# Editing a nanobody against ApaG

The target was ApaG, annotated as a Co2+/Mg2+ efflux protein, from an unclassified Roseateles bacterium.

Target sequence: MANPQLKCSVLVQVLPEHTDAQQGVHAFSYQITIENIGDITAQVIGRHWHITDAQGTEQTVDGLALVGHQPLLAPGEKFQYSSWAQIATPQGSMHGRLLCVTEAAEVFYTEVPEFMLADSGALH

Starting nanobody sequence: QVQLVESGGGLVQAGDSLRLSCAASGRTVSAFNIGWFRQALGKEREFVAVISGSGDLTYYTDSVKGRFTISRDNAKNTVYLQMNSLKPEDTAVYYCARLGLNFTAENLRASSVDYWGQGTQVTVSS

Here is the predicted structure of the unmutated complex.
């Protein structure tokens, strides 16, 4: 029996040259790495991101493709992309899910657990 | 308060180039992310390109990648959109825009905008 499973990992970096705390501008890059750790080929069709600042103001990203790509990942293959976000507070969070389909046409979701948009040095 | 004034639009033939300029003013203009949106007749305003305040980060809608380049000169408080290999489907009113505080580059829409310029018409004939 096929076992579809994708793993998402996230690297977040504060963008200090794009941050101006007096103006409420806090910018972060995020790099998403998606790896097929299952035993069946799967394609990422779309994604949903939920971004929240510390005041509870939220944004969503919902749609097909990952920045114009719908990667088809054989077992062990990876796809990586980067983007950036700006929030009104020095810290925030992001979570979401990926809409996926196997080569056997079975639809499944891959959850992306909540991760922080924060300067790691500032969390102390 | 921010004011955005576009220039450089016009009528050109397919394959031609144009450069749009957006002169921005305000007390902290260099901290602002500036984008270009466009609105073709009968359609909603759509995202074209964005550049961060420092100029280091850019993002483009898929239909213009490789043809359009956004840039800025912060000493002049001006953002440029260089449009090469223009197509009739690029015909639209182009708006310079200041983005609000909360956004992600993956989903830039008209609701992400704090201030709009008046727009400049670009018409590409076949």
């Amino acid at each position: 029996m096929a076992n579809p499973q994708l793993k998402c990992s996230v690297l977040v970096q504060v963008l200090p040259e794009h941050t101006d705390a007096q103006q409420g501008v806090h910018a972060f890059s995020y790099q998403i790495t998606i790896e097929n750790i299952g035993d069946i080929t799967a394609q990422v069709i779309g994604r949903h991101w939920h971004i929240t600042d510390a005041q509870g103001t939220e944004q969503t990203v919902d749609g097909l493709a990952l920045v114009g790509h719908q990667p088809l990942l054989a077992p062990g293959e990876k796809f990586q992309y980067s983007s950036w976000a700006q929030i009104a507070t020095p810290q925030g969070s992001m979570h979401g899910r990926l809409l996926c389909v196997t080569e056997a046409a079975e639809v499944f979701y891959t959850e992306v657990p909540e991760f922080m948009l924060a300067d790691s040095g500032a969390l102390h | 308060q921010v004011q955005l004034v576009e220039s450089g639009g016009g009528l050109v033939q397919a394959g031609d180039s144009l450069r749009l300029s957006c002169a921005a003013s305000g007390r902290t203009v260099s901290a602002f992310n500036i984008g270009w949106f466009r609105q073709a007749l009968g359609k909603e305003r759509e995202f074209v390109a964005v550049i961060s305040g420092s100029g280091d980060l850019t993002y483009y809608t898929d239909s213009v990648k490789g043809r359009f380049t956004i840039s800025r000169d912060n000493a002049k408080n001006t953002v440029y959109l260089q449009m090469n290999s223009l197509k009739p489907e690029d015909t639209a009113v182009y708006y310079c825009a200041r983005l609000g505080l909360n956004f992600t580059a993956e989903n830039l829409r008209a609701s992400s905008v704090d201030y709009w310029g008046q727009g400049t018409q670009v018409t590409v004939s076949s």

The site lay mainly on the target's β-strands, including the stretch from Tyr81 to Ile87 and nearby Tyr30, Arg47 and Asp53, and extended to a loop carrying Glu17 and His18. Numbering runs sequentially along each chain, not by an antibody scheme.

All structures and binding changes came from computational prediction of each variant's interface, not from measurement. Each variant was built on, and compared with, the best design so far, called the template.

## 1. Glu106Ile

Glu106, in the binder's CDR3, formed a salt bridge with target Arg47 and hydrogen bonds with Tyr30, Trp49 and Tyr81. With isoleucine there, the nanobody was predicted to bind much more weakly. No reliable pose emerged, but a hydrocarbon side chain can make none of those polar bonds, which probably explains the loss.

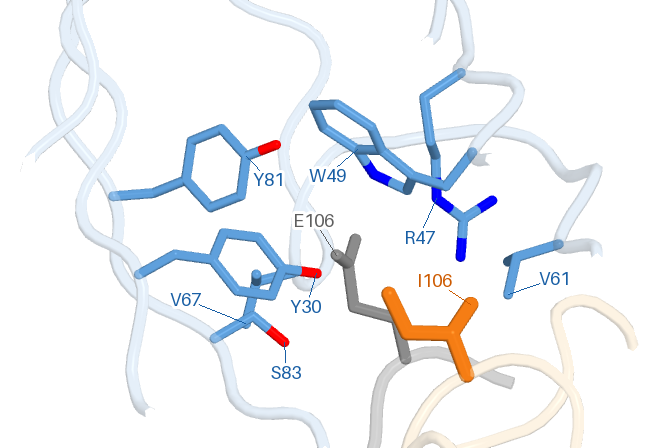
Glu106Ile, with the old side chain in gray, the new one in orange and target residues, including Tyr30, Arg47, Trp49 and Tyr81, in blue. Throughout, dashed lines are the polar contacts of just the one model drawn; the discussion ignores those that don't recur across predictions.

## 2. Asp56Asn

In CDR2, Asp56 rested against target His18, close to the like charge of Glu17. Changing it to asparagine left predicted binding about the same, and the edit was not kept. Asn56 only grazed those two residues, so any relief from repulsion may have been offset by lost contact.

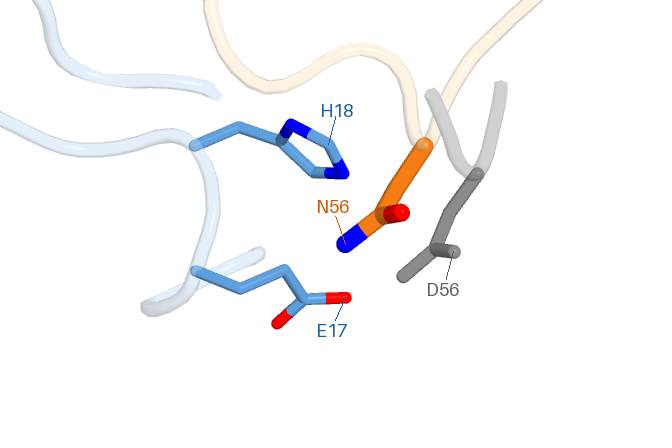
Asp56Asn beside target Glu17 and His18.

## 3. Glu106Asp

This edit shortened the binder's acidic side chain that reached target Arg47, Tyr30, Trp49 and Tyr81. The variant was predicted to bind more weakly and could not be placed with confidence. Charge alone seemed insufficient: aspartate, one methylene shorter, may not reach all of glutamate's partners.

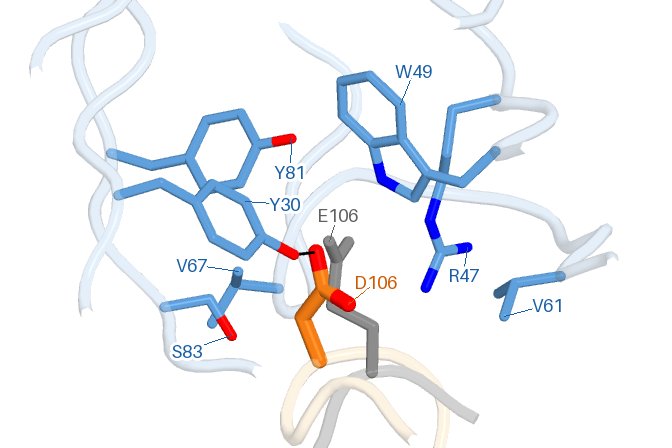
Glu106Asp among target Tyr30, Arg47, Trp49 and Tyr81.

## 4. Gly100Phe

Phenylalanine replaced CDR3's Gly100, whose backbone hydrogen-bonded to target Gln86. Predicted binding hardly moved, and glycine stayed. The ring merely brushed target Gln59, while binder Asn33 lost its contact with target Trp84 and binder Ser52 its bond to target His18. The added bulk apparently found little to grip.

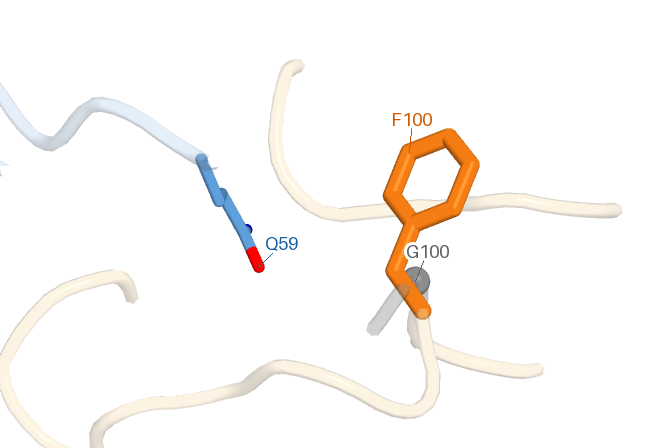
Gly100Phe near target Gln59, with the old binder superimposed on the new pose.

## 5. Asn102Asp

The binder's Asn102 hydrogen-bonded to target Asp53 and the backbone of Ala88, and lay against Ile87. Much weaker binding was predicted for the aspartate variant, which had no dependable pose. The edit removed a hydrogen-bond donor and probably set a negative charge beside that of target Asp53.

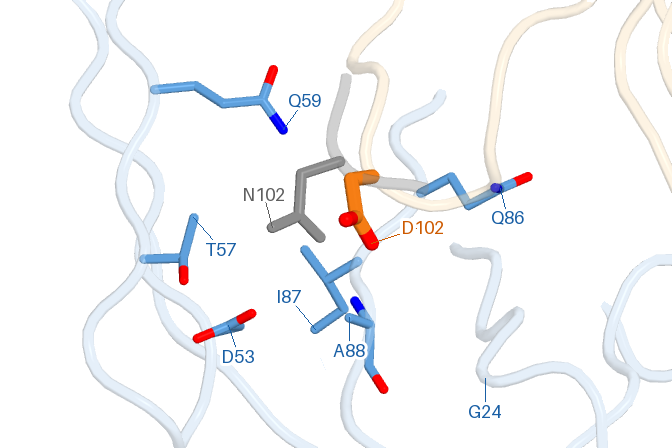
Asn102Asp overlaid on the earlier design's pose, near target Asp53, Ile87 and Ala88.

## 6. Tyr59Val and Thr104Tyr

CDR2's Tyr59 touched target Val67. CDR3's Thr104 hydrogen-bonded to target Tyr30 and the Trp84 backbone, amid Ile51, Val61 and Ala85. The double variant was predicted to bind more tightly and became the template.

Val59 now met target Trp84, and Tyr104 lay against target Ile51, Gln59, Ala85 and Ile87. Among other shifts, binder Asp56 and Lys65 gained hydrogen bonds to target His18 and His69, respectively. The rearranged packing may have helped, but neither edit could be credited alone.

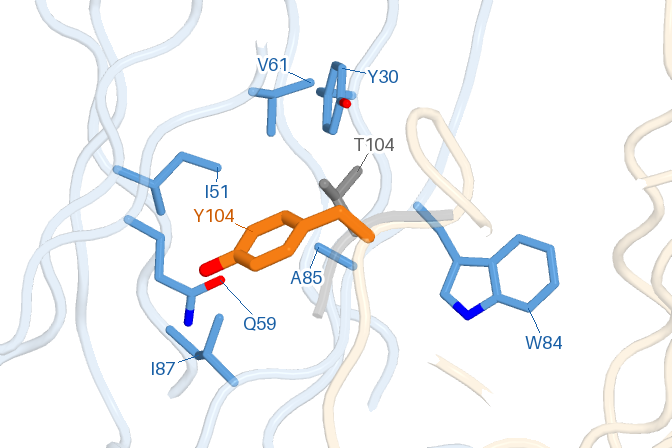
Thr104Tyr among target Tyr30, Ile51, Gln59, Ala85 and Ile87.

## 7. Asp56Thr and Asn102Gln

In the new template, Asp56 bonded to target His18, and Asn102 to the backbones of target Gly24 and Ile87. With both replaced, the nanobody was predicted to bind far more weakly, and its placement was uncertain. Glutamine's extra length may have misplaced the amide, though the threonine could also have contributed.

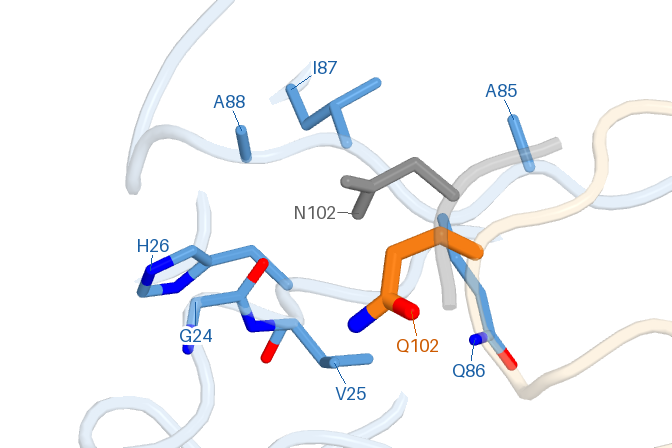
Asn102Gln overlaid on the earlier design's pose, near target Gly24, Ile87 and Ala88.

## 8. Tyr104Asn

Asparagine replaced the binder's tyrosine that lay against target Ile51, Gln59, Ala85 and Ile87. Tighter binding was predicted, and the edit was carried forward. Asn104 hydrogen-bonded to target Tyr30 and touched Val61, suggesting that a compact amide suited this partly polar spot. The original threonine had made both contacts too, so they do not fully explain the preference.

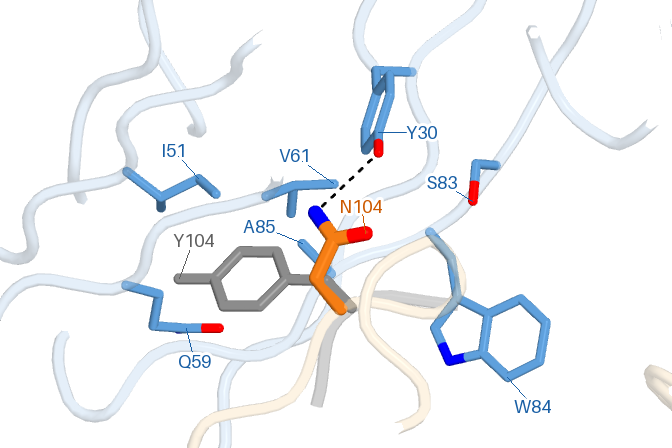
Tyr104Asn beside target Tyr30, Ile51 and Val61.

## 9. Asn33Ala

CDR1's Asn33 formed a hydrogen bond with target Gln86. Trimmed to alanine, it gave a variant that was predicted to bind more tightly and became the template. Ala33 scarcely reached target Trp84, but binder Phe32 gained contacts with target Gln23 and Val25, and binder Ser52 with target Trp84. The smaller residue may have let its neighbors settle closer.

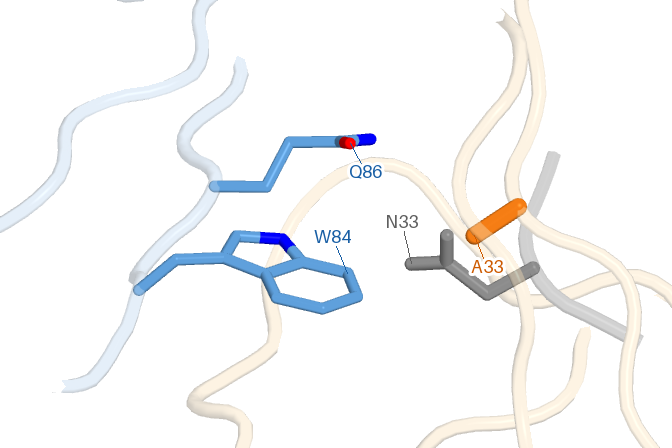
Asn33Ala near target Trp84 and Gln86.

## 10. Ser54Tyr and Ala105Leu

Binder Ser54 touched target Glu17 and hydrogen-bonded to His18, while binder Ala105 sat against target Trp84, bonded backbone to backbone. Together the edits sharply weakened predicted binding. Tyr54 bonded to target Asp20 instead, and Leu105 kept alanine's contacts. Losing the His18 bond or crowding Trp84 could be responsible, but the two were not separated.

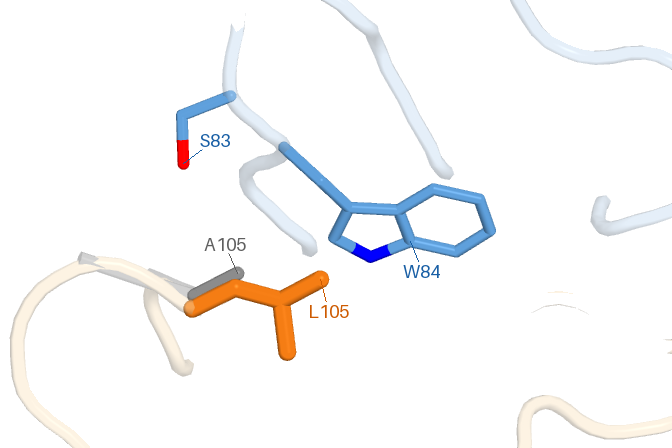
Ala105Leu against target Ser83 and Trp84.

## 11. Val59Tyr

This edit restored the binder's original tyrosine where valine touched target Trp84. The variant was predicted to bind about as tightly, so the template kept valine. Tyr59 returned to target Val67, and gains nearby came with lost bonds to target His18. Either residue seemed acceptable, hinting that position 104 had mattered more in variant 6.

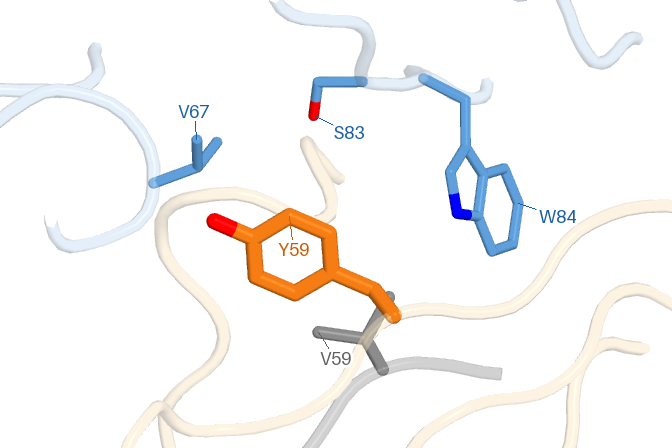
Val59Tyr near target Val67, Ser83 and Trp84.

## 12. Asn102Leu

The template's Asn102 now hydrogen-bonded to target Asp53 and touched Thr57, Gln59 and Ile87. With leucine, similar in size but nonpolar, the nanobody was predicted to bind much more weakly. Leu102 kept the packing but not the Asp53 bond, and binder Gly100 and Leu101 lost backbone bonds to target Gln86. The amide probably helped position this stretch of CDR3.

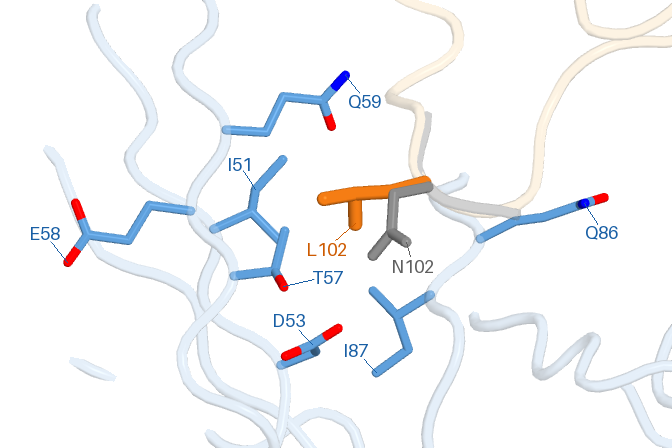
Asn102Leu among target Asp53, Thr57, Gln59 and Ile87.

## 13. Glu106Ala

Alanine removed the binder's carboxylate that engaged target Arg47, Tyr30, Trp49 and Tyr81. Predicted binding fell steeply. Ala106 retained only a backbone hydrogen bond to Arg47, supporting the inference that this position needed both glutamate's charge and its reach.

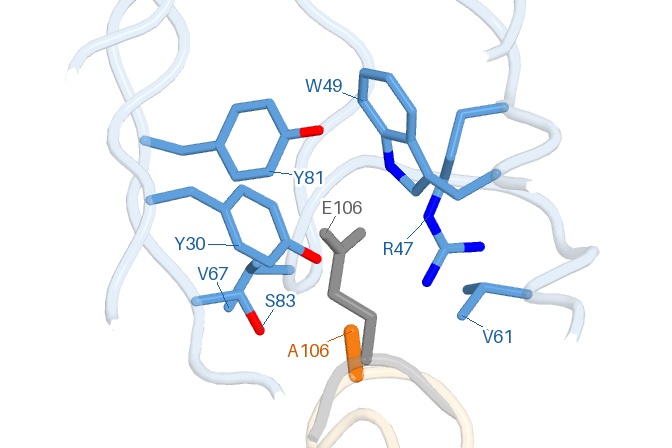
Glu106Ala facing target Tyr30, Arg47, Trp49 and Tyr81.

## 14. Leu57Arg and Glu106Ala

CDR2's Leu57 lay against target His18 and Trp84, and Glu106 held its network around target Arg47. The variant replacing both was predicted to bind far more weakly. Arg57 kept leucine's contacts and added target Leu15, while Ala106 again made only a backbone bond. Glu106Ala had caused a large loss by itself, and arginine did not rescue it.

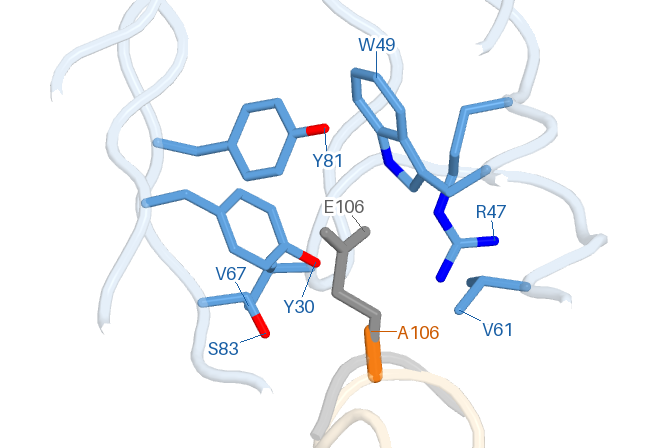
Glu106Ala in the double variant, with target Tyr30, Arg47, Trp49 and Tyr81.

## 15. Asn102Phe and Phe103Ile

Binder Asn102 bonded to target Asp53, while binder Phe103 lay against target Trp84 and Gln86, making backbone bonds to Gln59 and Gln86. Much weaker binding was predicted after the paired edits. Phe102 made broad contact, including with target Ile51 and Asp53, but lacked the Asp53 hydrogen bond. Ile103 kept its predecessor's contacts except the Gln59 bond. Loss of the amide was a plausible cause, though isoleucine's share was unknown.

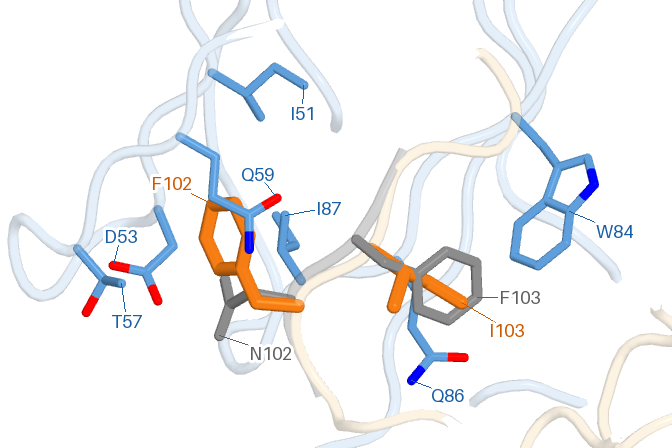
Asn102Phe and Phe103Ile near target Asp53, Gln59, Trp84 and Gln86.

## 16. Asn107Gly

CDR3's Asn107 leaned on target Val61. Removing its side chain made little difference to predicted binding, and the template was retained. Gly107 was only marginally in touch with Val61, so that contact probably contributed little.

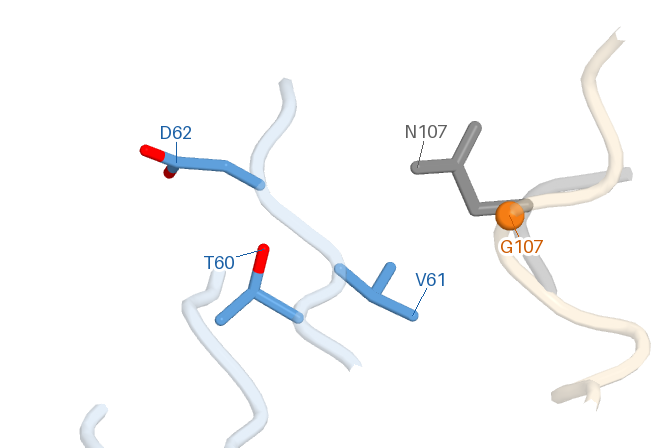
Asn107Gly beside target Thr60, Val61 and Asp62.

## 17. Leu101Pro and Asn104Asp

Binder Leu101 touched target Gly24, Val25 and Ala88, and binder Asn104 hydrogen-bonded to target Tyr30 beside Ile51 and Val61. This variant was predicted to bind more weakly. Pro101 kept the backbone bonds but no longer reached Gly24 or Val25. Asp104 preserved asparagine's contacts, while binder Glu106 lost its bond to target Trp49. Either the reduced packing or a charge among nonpolar residues could explain the decline.

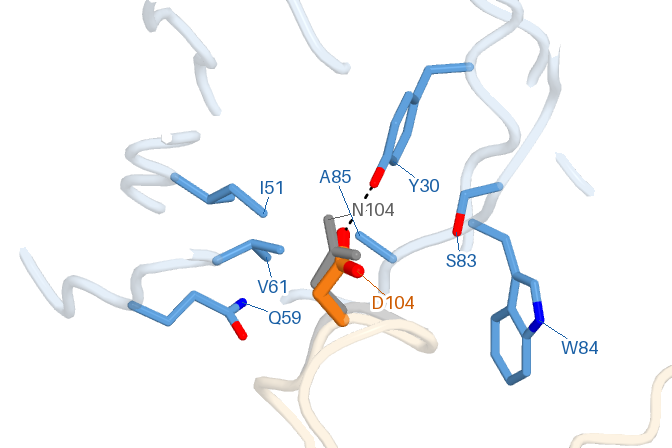
Asn104Asp among target Tyr30, Ile51, Val61 and Ala85.

## The final design

The best design overall was variant 9, carrying Asn33Ala, Tyr59Val and Thr104Asn relative to the start. It was predicted to bind much more tightly than the starting nanobody, with a confidently modelled interface.

Final sequence: QVQLVESGGGLVQAGDSLRLSCAASGRTVSAFAIGWFRQALGKEREFVAVISGSGDLTVYTDSVKGRFTISRDNAKNTVYLQMNSLKPEDTAVYYCARLGLNFNAENLRASSVDYWGQGTQVTVSS

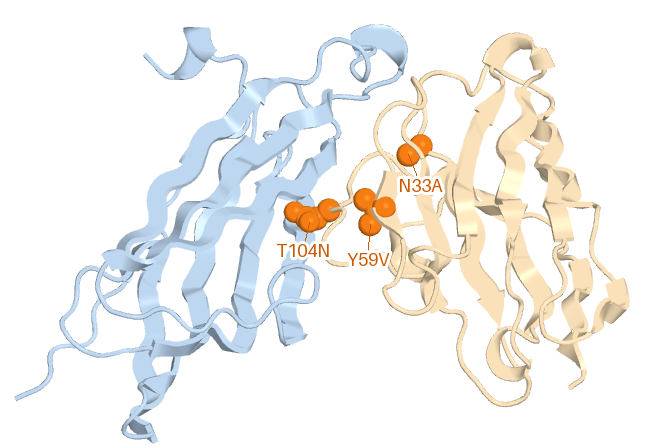
The final complex, with the target in pale blue, the binder in pale orange and side chains that differ from the start as orange spheres.

## What ApaG wants from a binder

The predictions favored a binder whose CDR3 residues 100 to 106 ran along the target's Trp84 to Ile87 strand, held by backbone hydrogen bonds and precisely fitted polar side chains. They called for glutamate at binder position 106, to reach target Arg47, Tyr30, Trp49 and Tyr81, and asparagine at 102, to bond with target Asp53 or nearby backbone. Asparagine was also preferred at binder position 104, beside target Tyr30, as was a small alanine at 33. The binder tolerated valine or tyrosine at 59, asparagine at 56, phenylalanine at 100 and glycine at 107.

The predictions disfavored shorter or nonpolar side chains at binder position 106 and acidic or hydrophobic ones at 102. They also went against Asp56Thr with Asn102Gln, Ser54Tyr with Ala105Leu, and Leu101Pro with Asn104Asp, although those edits were tested only as pairs.